Student: The target is an anti-sigma factor antagonist from Pseudomonadota, with this sequence: MNALSIGQTRAGNVCIVTLTGRIDSTSASDVMAELTRLISSGEKSILVDLGAVLYLTSAAFRALLVATNEAERRAAKLALCNLAGHVRELFEMGGLLDVFAIHNSRDEALKQLAGPHA

The starting binder is a nanobody: EVQLVESGGGVVQPGRSLRLSCAASGFNLEGVASHWVRQAPGKGLEWIGNINLLELKKYNPSLKSLVTISRDDSTNTLYLQMNSLRAEDTAIYYCARTPEGGYRPNAFAYWGKGTLVTVSS

Backbone model:
């Protein structure tokens, strides 16, 4: 399946957004809108799980950056997890590994996001 | 075929400014991080800075106030603006695409042939 699917679940105070499939220039705006909406609705801890993402365009990376900046503006935390395979290589080649809060796994990310001030 | 071709070098007087270009082909600069590196005569390679996929920039702290990196995606060209040039800025300047680690075993840095900048009065 190539079409983007956006799933949402919760672990404690953390909203987990699961992205599945391809994030091209059209679907990147859907990602940005969903993350921005969650931040605007008052979510203070958001985890974006990329483990089922097959492909990202530059628009997808920009959408993640916009959401990250909006989270910072609202004093919310936004992190990514499960960058593996080709997706991790895209982040590495793009020079993006130090731009985002990235965790190896969902469990590790949840520990960091749920810290003393969650 | 991935290629990087630097241009814009030459002889320039101290105190002047110079902009170098790096034309890329075989890939899109907007999808990768790109670097400028230089090598002065008899010296090792010195990293100048980079620009990442999102156009965020990092610079060698010793050069930060003297250089600016930019990218024009419509022409697939990377630029290095250098100001207040000094004799010690004499070097061969290279642009490079260096894949970082991960799942790309045997990935190698791609470098241009370089462009010589000579700063002399």
């Amino acid at each position: 399946m190539n079409a983007l699917s956006i799933g949402q679940t919760r672990a404690g105070n953390v909203c987990i957004v699961t992205l599945t499939g391809r994030i091209d220039s059209t679907s990147a705006s859907d990602v940005m809108a969903e993350l921005t909406r969650l931040i605007s609705s008052g979510e203070k801890s958001i985890l974006v799980d990329l483990g089922a993402v097959l492909y990202l365009t530059s628009a997808a990376f920009r959408a993640l950056l916009v959401a990250t900046n909006e989270a910072e503006r609202r004093a919310a935390k936004l992190a990514l997890c499960n960058l593996a395979g080709h997706v991790r290589e895209l982040f590495e080649m793009g020079g993006l590994l130090d731009v985002f809060a990235i965790h190896n796994s969902r469990d590790e990310a949840l520990k960091q996001l749920a810290g003393p001030h969650a | 075929e991935v290629q990087l071709v630097e241009s814009g070098g030459g002889v320039v007087q101290p105190g002047r400014s110079l902009r170098l270009s790096c034309a890329a082909s075989g890939f899109n600069l907007e999808g990768v991080a790109s670097h400028w590196v230089r090598q002065a005569p008899g010296k090792g390679l010195e990293w100048i800075g980079n620009i990442n996929l999102l156009e965020l920039k990092k610079y060698n702290p010793s050069l930060k106030s003297l250089v600016t990196i930019s990218r024009d995606d419509s022409t697939n060209t990377l630029y290095l603006q250098m100001n207040s040039l000094r004799a010690e800025d004499t070097a061969i300047y290279y642009c490079a695409r260096t894949p970082e680690g991960g799942y790309r075993p045997n990935a190698f840095a791609y470098w241009g042939k370089g462009t010589l900048v000579t700063v002399s009065s």

Where do they meet?

Tutor: The structures and outcomes here are all computed, from assessing predicted interfaces, and none is measured. Numbering runs sequentially along each chain, without an antibody scheme.

The nanobody covers the target's helical F61, R62, L65, M93 and G94, and the loop from G95 onward. In CDR1, V32 and A33 meet target M93. In CDR2, N52 sits at target G95, L53, L54 and L56 cover mostly hydrophobic surface, and K58 forms a salt bridge with target D98.

Student: What does N52S do in CDR2?

Tutor: Predicted binding is reduced. Asparagine rests against target G95 and hydrogen-bonds to its backbone, whereas the serine design has no reliable placement. Serine may be too short to make that bond.

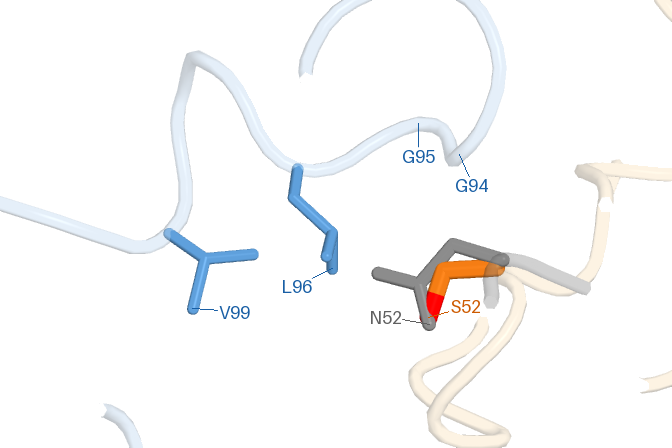
N52S near target G94, G95, L96 and V99, with the old side chain gray, the new one orange and target residues blue. Throughout, dashed lines are the polar contacts of just the one model drawn; the text counts only contacts that most of the models share.

Student: And Y103H, in CDR3?

Tutor: It reduces predicted binding. Tyrosine only grazes target E92, yet with histidine the complex becomes uncertain. So faint a contact doesn't explain the loss.

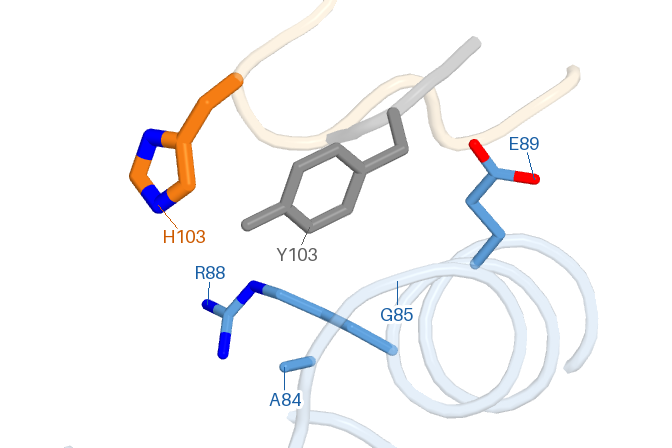
Y103H laid onto the earlier pose, with target A84, G85, R88 and E89.

Student: How does E55Y in CDR2 fare?

Tutor: Predicted binding is unchanged. Neither the acid nor the aromatic ring touches the target consistently, which probably explains the tolerance. E55 stays.

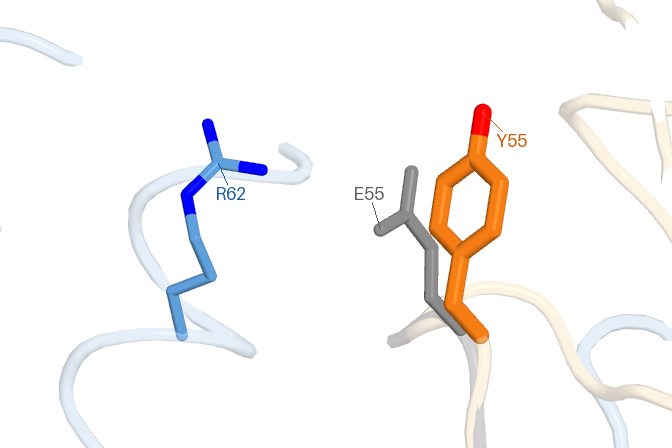
E55Y with target R62.

Student: What about L53Q, in the same loop?

Tutor: That design has reduced predicted binding. Leucine lies against target F61, G94 and L96, with a backbone-to-backbone hydrogen bond to G94. Glutamine yields no trustworthy binding mode, perhaps because its polar amide is costly to bury there.

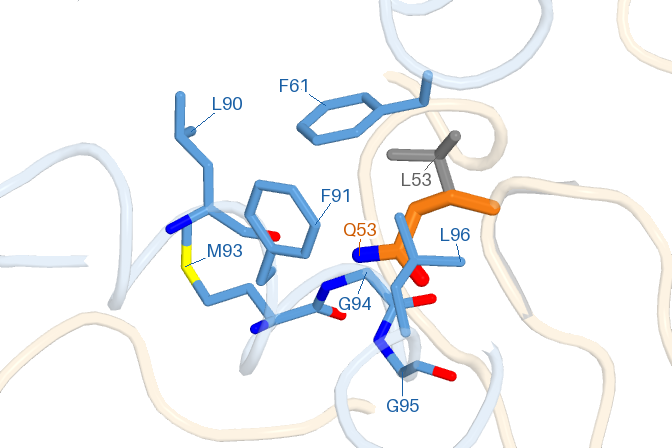
L53Q laid onto the earlier pose, with target residues including F61, G94 and L96.

Student: What happens with R104L in CDR3?

Tutor: Predicted binding stays about level. Neither arginine nor leucine finds a lasting partner on the target, so the charge seems dispensable. The substitution isn't kept.

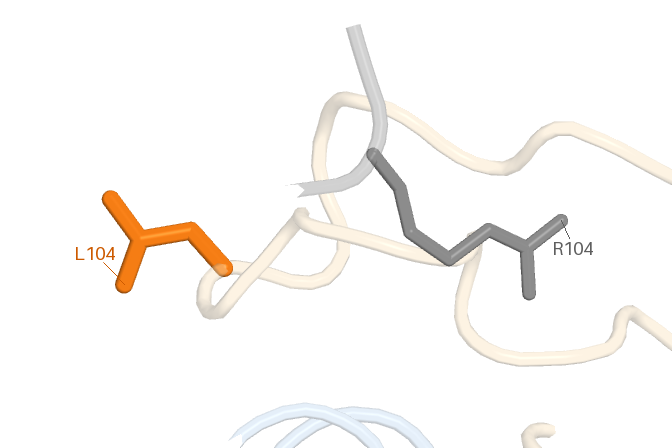
R104L with the old binder laid onto the new pose and no target residue close enough to draw.

Student: And L53A, back in CDR2?

Tutor: It leaves predicted binding essentially unchanged and isn't carried forward. Alanine loses target F61 but still touches G94 and L96 and keeps the backbone bond, while binder P99 gains a backbone bond to target M93. Taken with glutamine, this suggests that being nonpolar matters more here than being large.

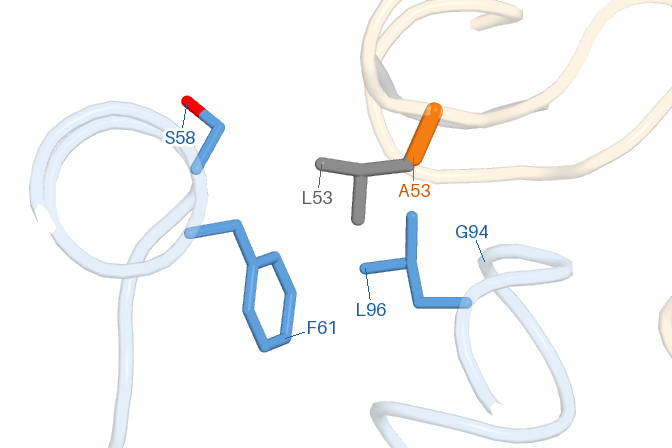
L53A with target S58, F61, G94 and L96.

Student: What does A33T do in CDR1?

Tutor: Predicted binding is reduced. Alanine's backbone hydrogen-bonds to that of target M93, and with threonine the nanobody cannot be placed confidently. A branched side chain may crowd this close approach.

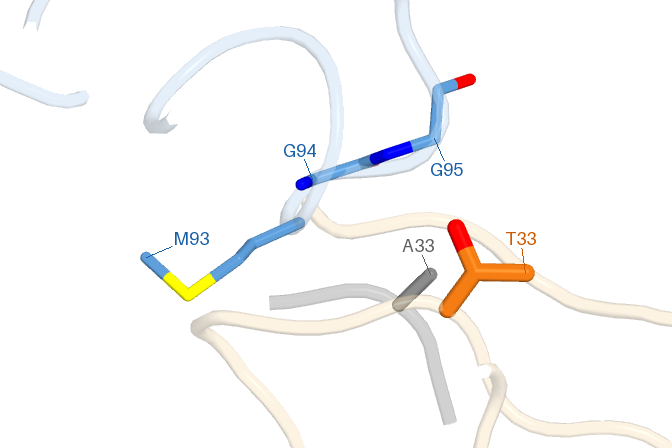
A33T with target M93, G94 and G95.

Student: How about E100P in CDR3?

Tutor: Predicted binding is greatly improved, and this replaces the start as the best design so far. Glutamate has no stable contact, while proline sits against target M93. Its nonpolar ring suits methionine and may also steady the loop.

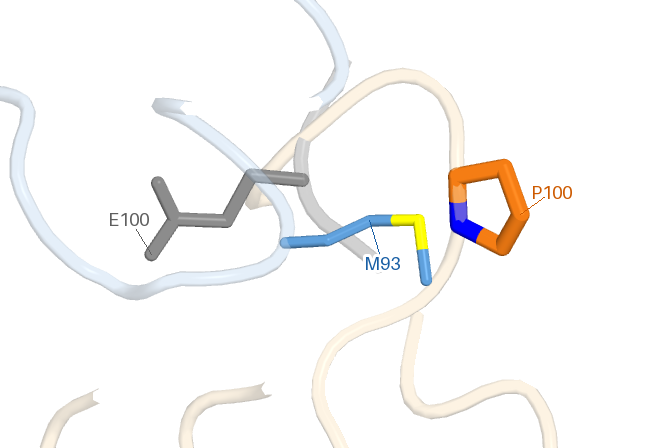
E100P with target M93, the old binder laid onto the new pose.

Student: What does T98N do nearby?

Tutor: It improves predicted binding and joins E100P in the best design so far. Both side chains touch target M93, but asparagine adds a hydrogen bond to the backbone of target E92, the likely source of the gain.

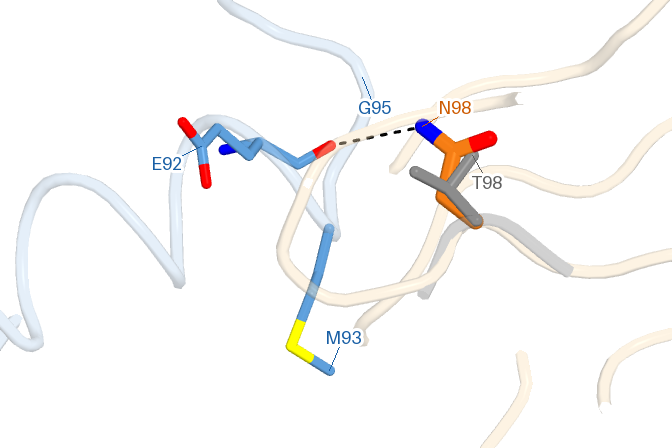
T98N with target E92, M93 and G95.

Student: And N98Q at that same position?

Tutor: Predicted binding is reduced, so N98 stays. Glutamine retains the bond to target E92 but loses the packing against M93. With one more methylene, it apparently cannot manage both.

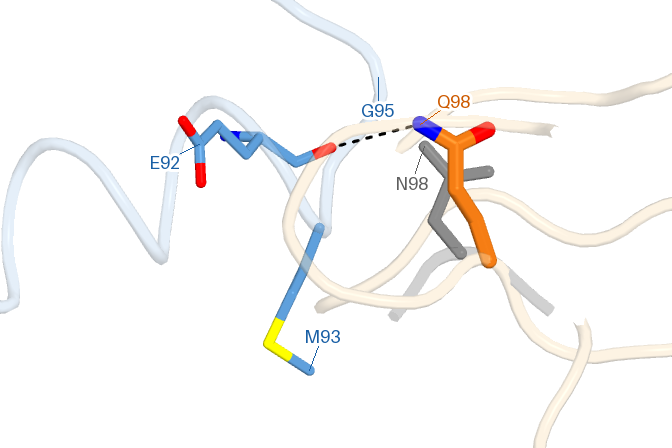
N98Q with target E92, M93 and G95.

Student: What comes of G102A in CDR3?

Tutor: A large reduction in predicted binding. Both residues merely brush target E92, and binder L56 even gains contact with target L65, so the contacts don't account for it. The loop may need a backbone shape that glycine adopts more easily.

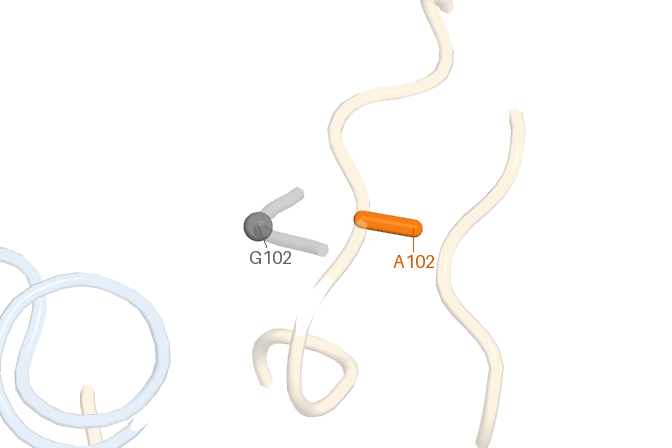
G102A with the old binder laid onto the new pose and no target residue close enough to draw.

Student: And G102F?

Tutor: Predicted binding is reduced, though less severely. Where glycine skims target E92, phenylalanine makes a backbone hydrogen bond to it. That may partly offset losing glycine's flexibility; bulk alone cannot explain why alanine fares worse.

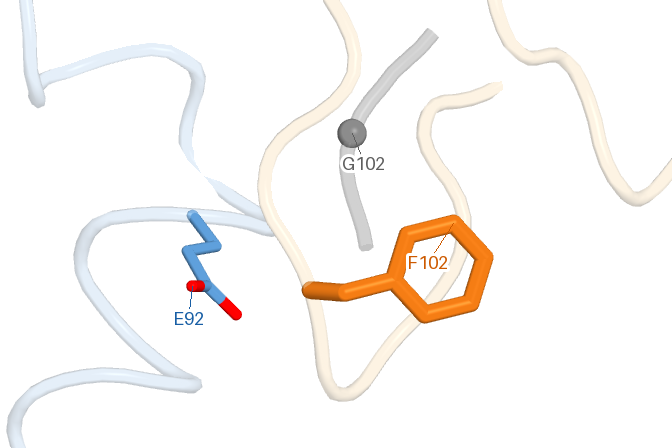
G102F with target E92, the old binder laid onto the new pose.

Student: How does P100Y do, in the same loop?

Tutor: It sharply reduces predicted binding. Proline's packing against target M93 gives way to glancing contact with E92 and M93. Binder N98 also loses M93, although binder L56 gains target L65. The compact ring seems to fit where a large aromatic one cannot.

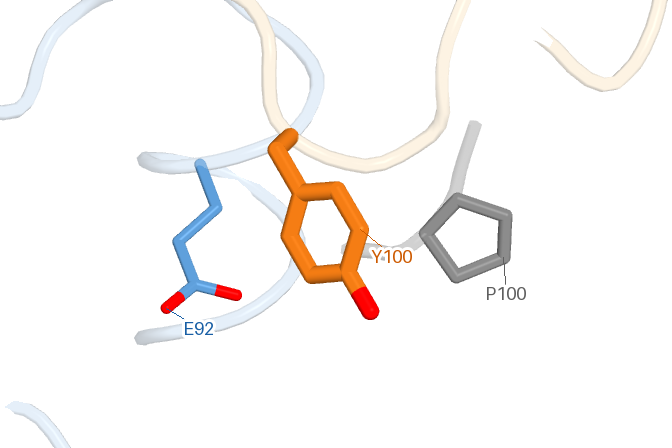
P100Y with target E92, the old binder laid onto the new pose.

Student: What does N52S do in CDR2 with T98N/E100P present?

Tutor: Here predicted binding is greatly reduced. Serine loses the hydrogen bond to target G95 and only lightly touches G94, G95 and L96, while binder A33 gains contact with target G94. The CDR3 substitutions apparently cannot replace asparagine's bond.

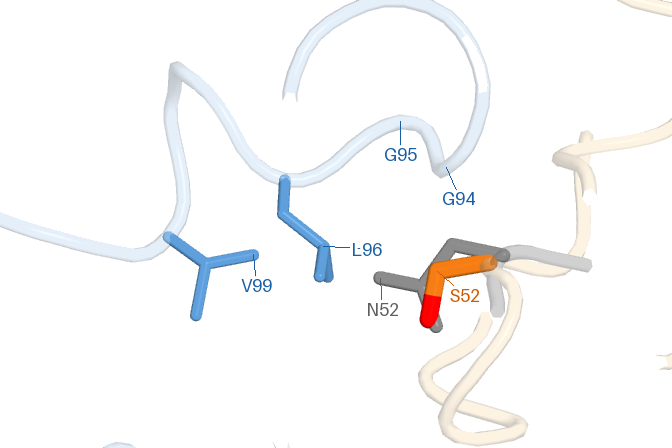
N52S with target G94, G95, L96 and V99.

Student: And A33L in CDR1?

Tutor: This reduces predicted binding. Leucine keeps the backbone bond to target M93 and reaches G95, and binder E30 gains a hydrogen bond to target S58. However, binder N98 loses its bond to target E92, and both N98 and P100 lose their packing on M93. Extra bulk here plausibly displaces CDR3.

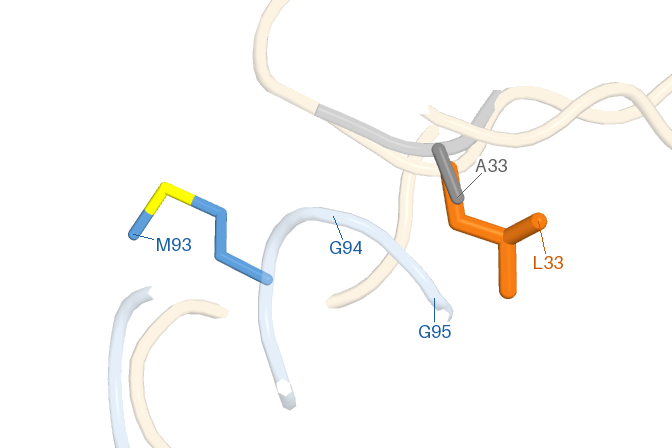
A33L with target M93, G94 and G95.

Student: What about L54Q in CDR2?

Tutor: Predicted binding is strongly reduced. Leucine nestles among target F61, R62, L65 and L96, while glutamine leaves the docking uncertain. An amide is probably a poor match for this largely oily patch.

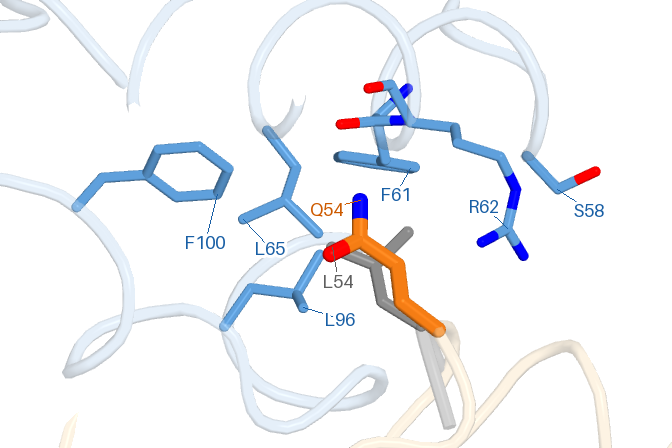
L54Q laid onto the earlier pose, with target residues including F61, R62, L65 and L96.

Student: And L56Y, two residues along?

Tutor: The design shows much reduced predicted binding. Leucine and tyrosine both lie against target V99, so the contacts leave the cause open. The larger, rigid ring may fit less well.

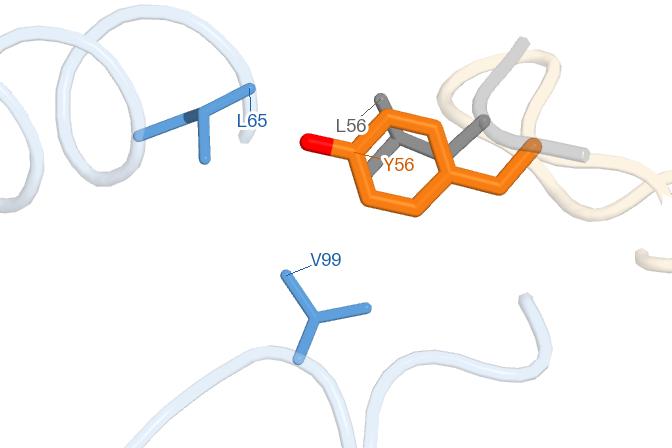
L56Y with target L65 and V99.

Student: What does P99G do in CDR3?

Tutor: Predicted binding is improved, and the substitution joins the best design so far. Proline and glycine both just graze target E92 and M93, so no new contact explains it. Glycine may let binder N98 and P100 settle more comfortably on either side.

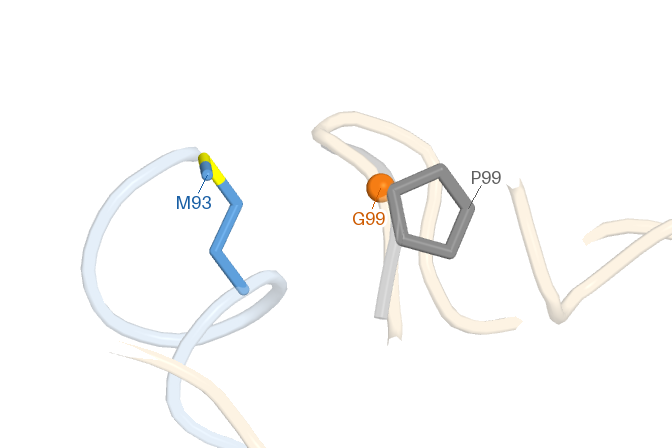
P99G with target M93.

Student: How does L54M fare in CDR2?

Tutor: It greatly reduces predicted binding. In the best design so far, leucine touches target F61, R62, L65, L96 and F100. Methionine keeps all but F100, and binder L53 loses target S58. Since methionine is also hydrophobic, leucine's branched shape seems to matter.

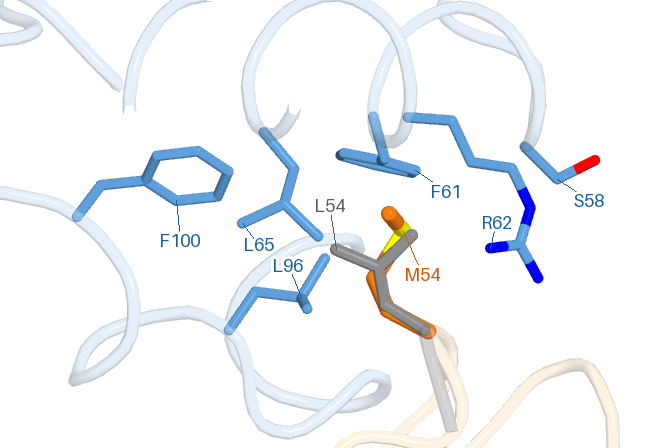
L54M with target S58, F61, R62, L65, L96 and F100.

Student: Which design is best overall?

Tutor: The one carrying T98N/P99G/E100P, with a confidently modelled interface and greatly improved predicted binding over the start: EVQLVESGGGVVQPGRSLRLSCAASGFNLEGVASHWVRQAPGKGLEWIGNINLLELKKYNPSLKSLVTISRDDSTNTLYLQMNSLRAEDTAIYYCARNGPGGYRPNAFAYWGKGTLVTVSS

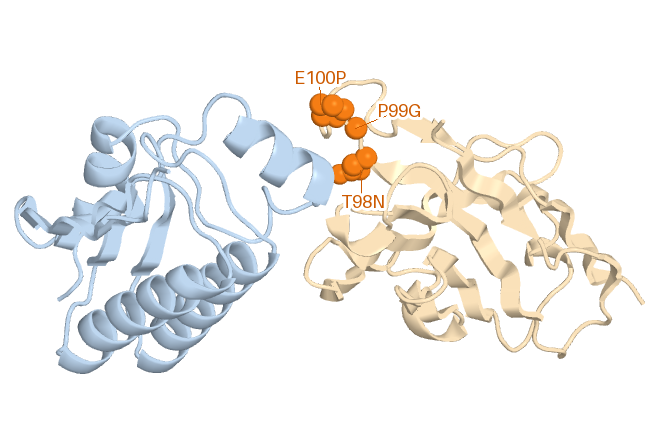
The whole final complex, target pale blue and binder pale orange, with side chains that differ from the start as orange spheres.

Student: So what does this target want from a binder?

Tutor: The predictions favor nonpolar CDR2 side chains over target F61, L65, L96 and V99: leucine at 54 and 56, and leucine or alanine at 53. Binder N52 bonds to the backbone of target G95. Binder K58 pairs with target D98 and binder V32 touches target M93, though no substitution tests either.

Around target E92 and M93, they favor a small alanine at binder position 33, asparagine at 98 and proline at 100, with glycines at 99 and 102. They argue against glutamine in the hydrophobic patch, added bulk at 33, tyrosine at 56 or 100, and histidine in place of Y103. Even conservative substitutions such as N52S, L54M and N98Q reduce predicted binding, so length and shape appear to count alongside chemistry.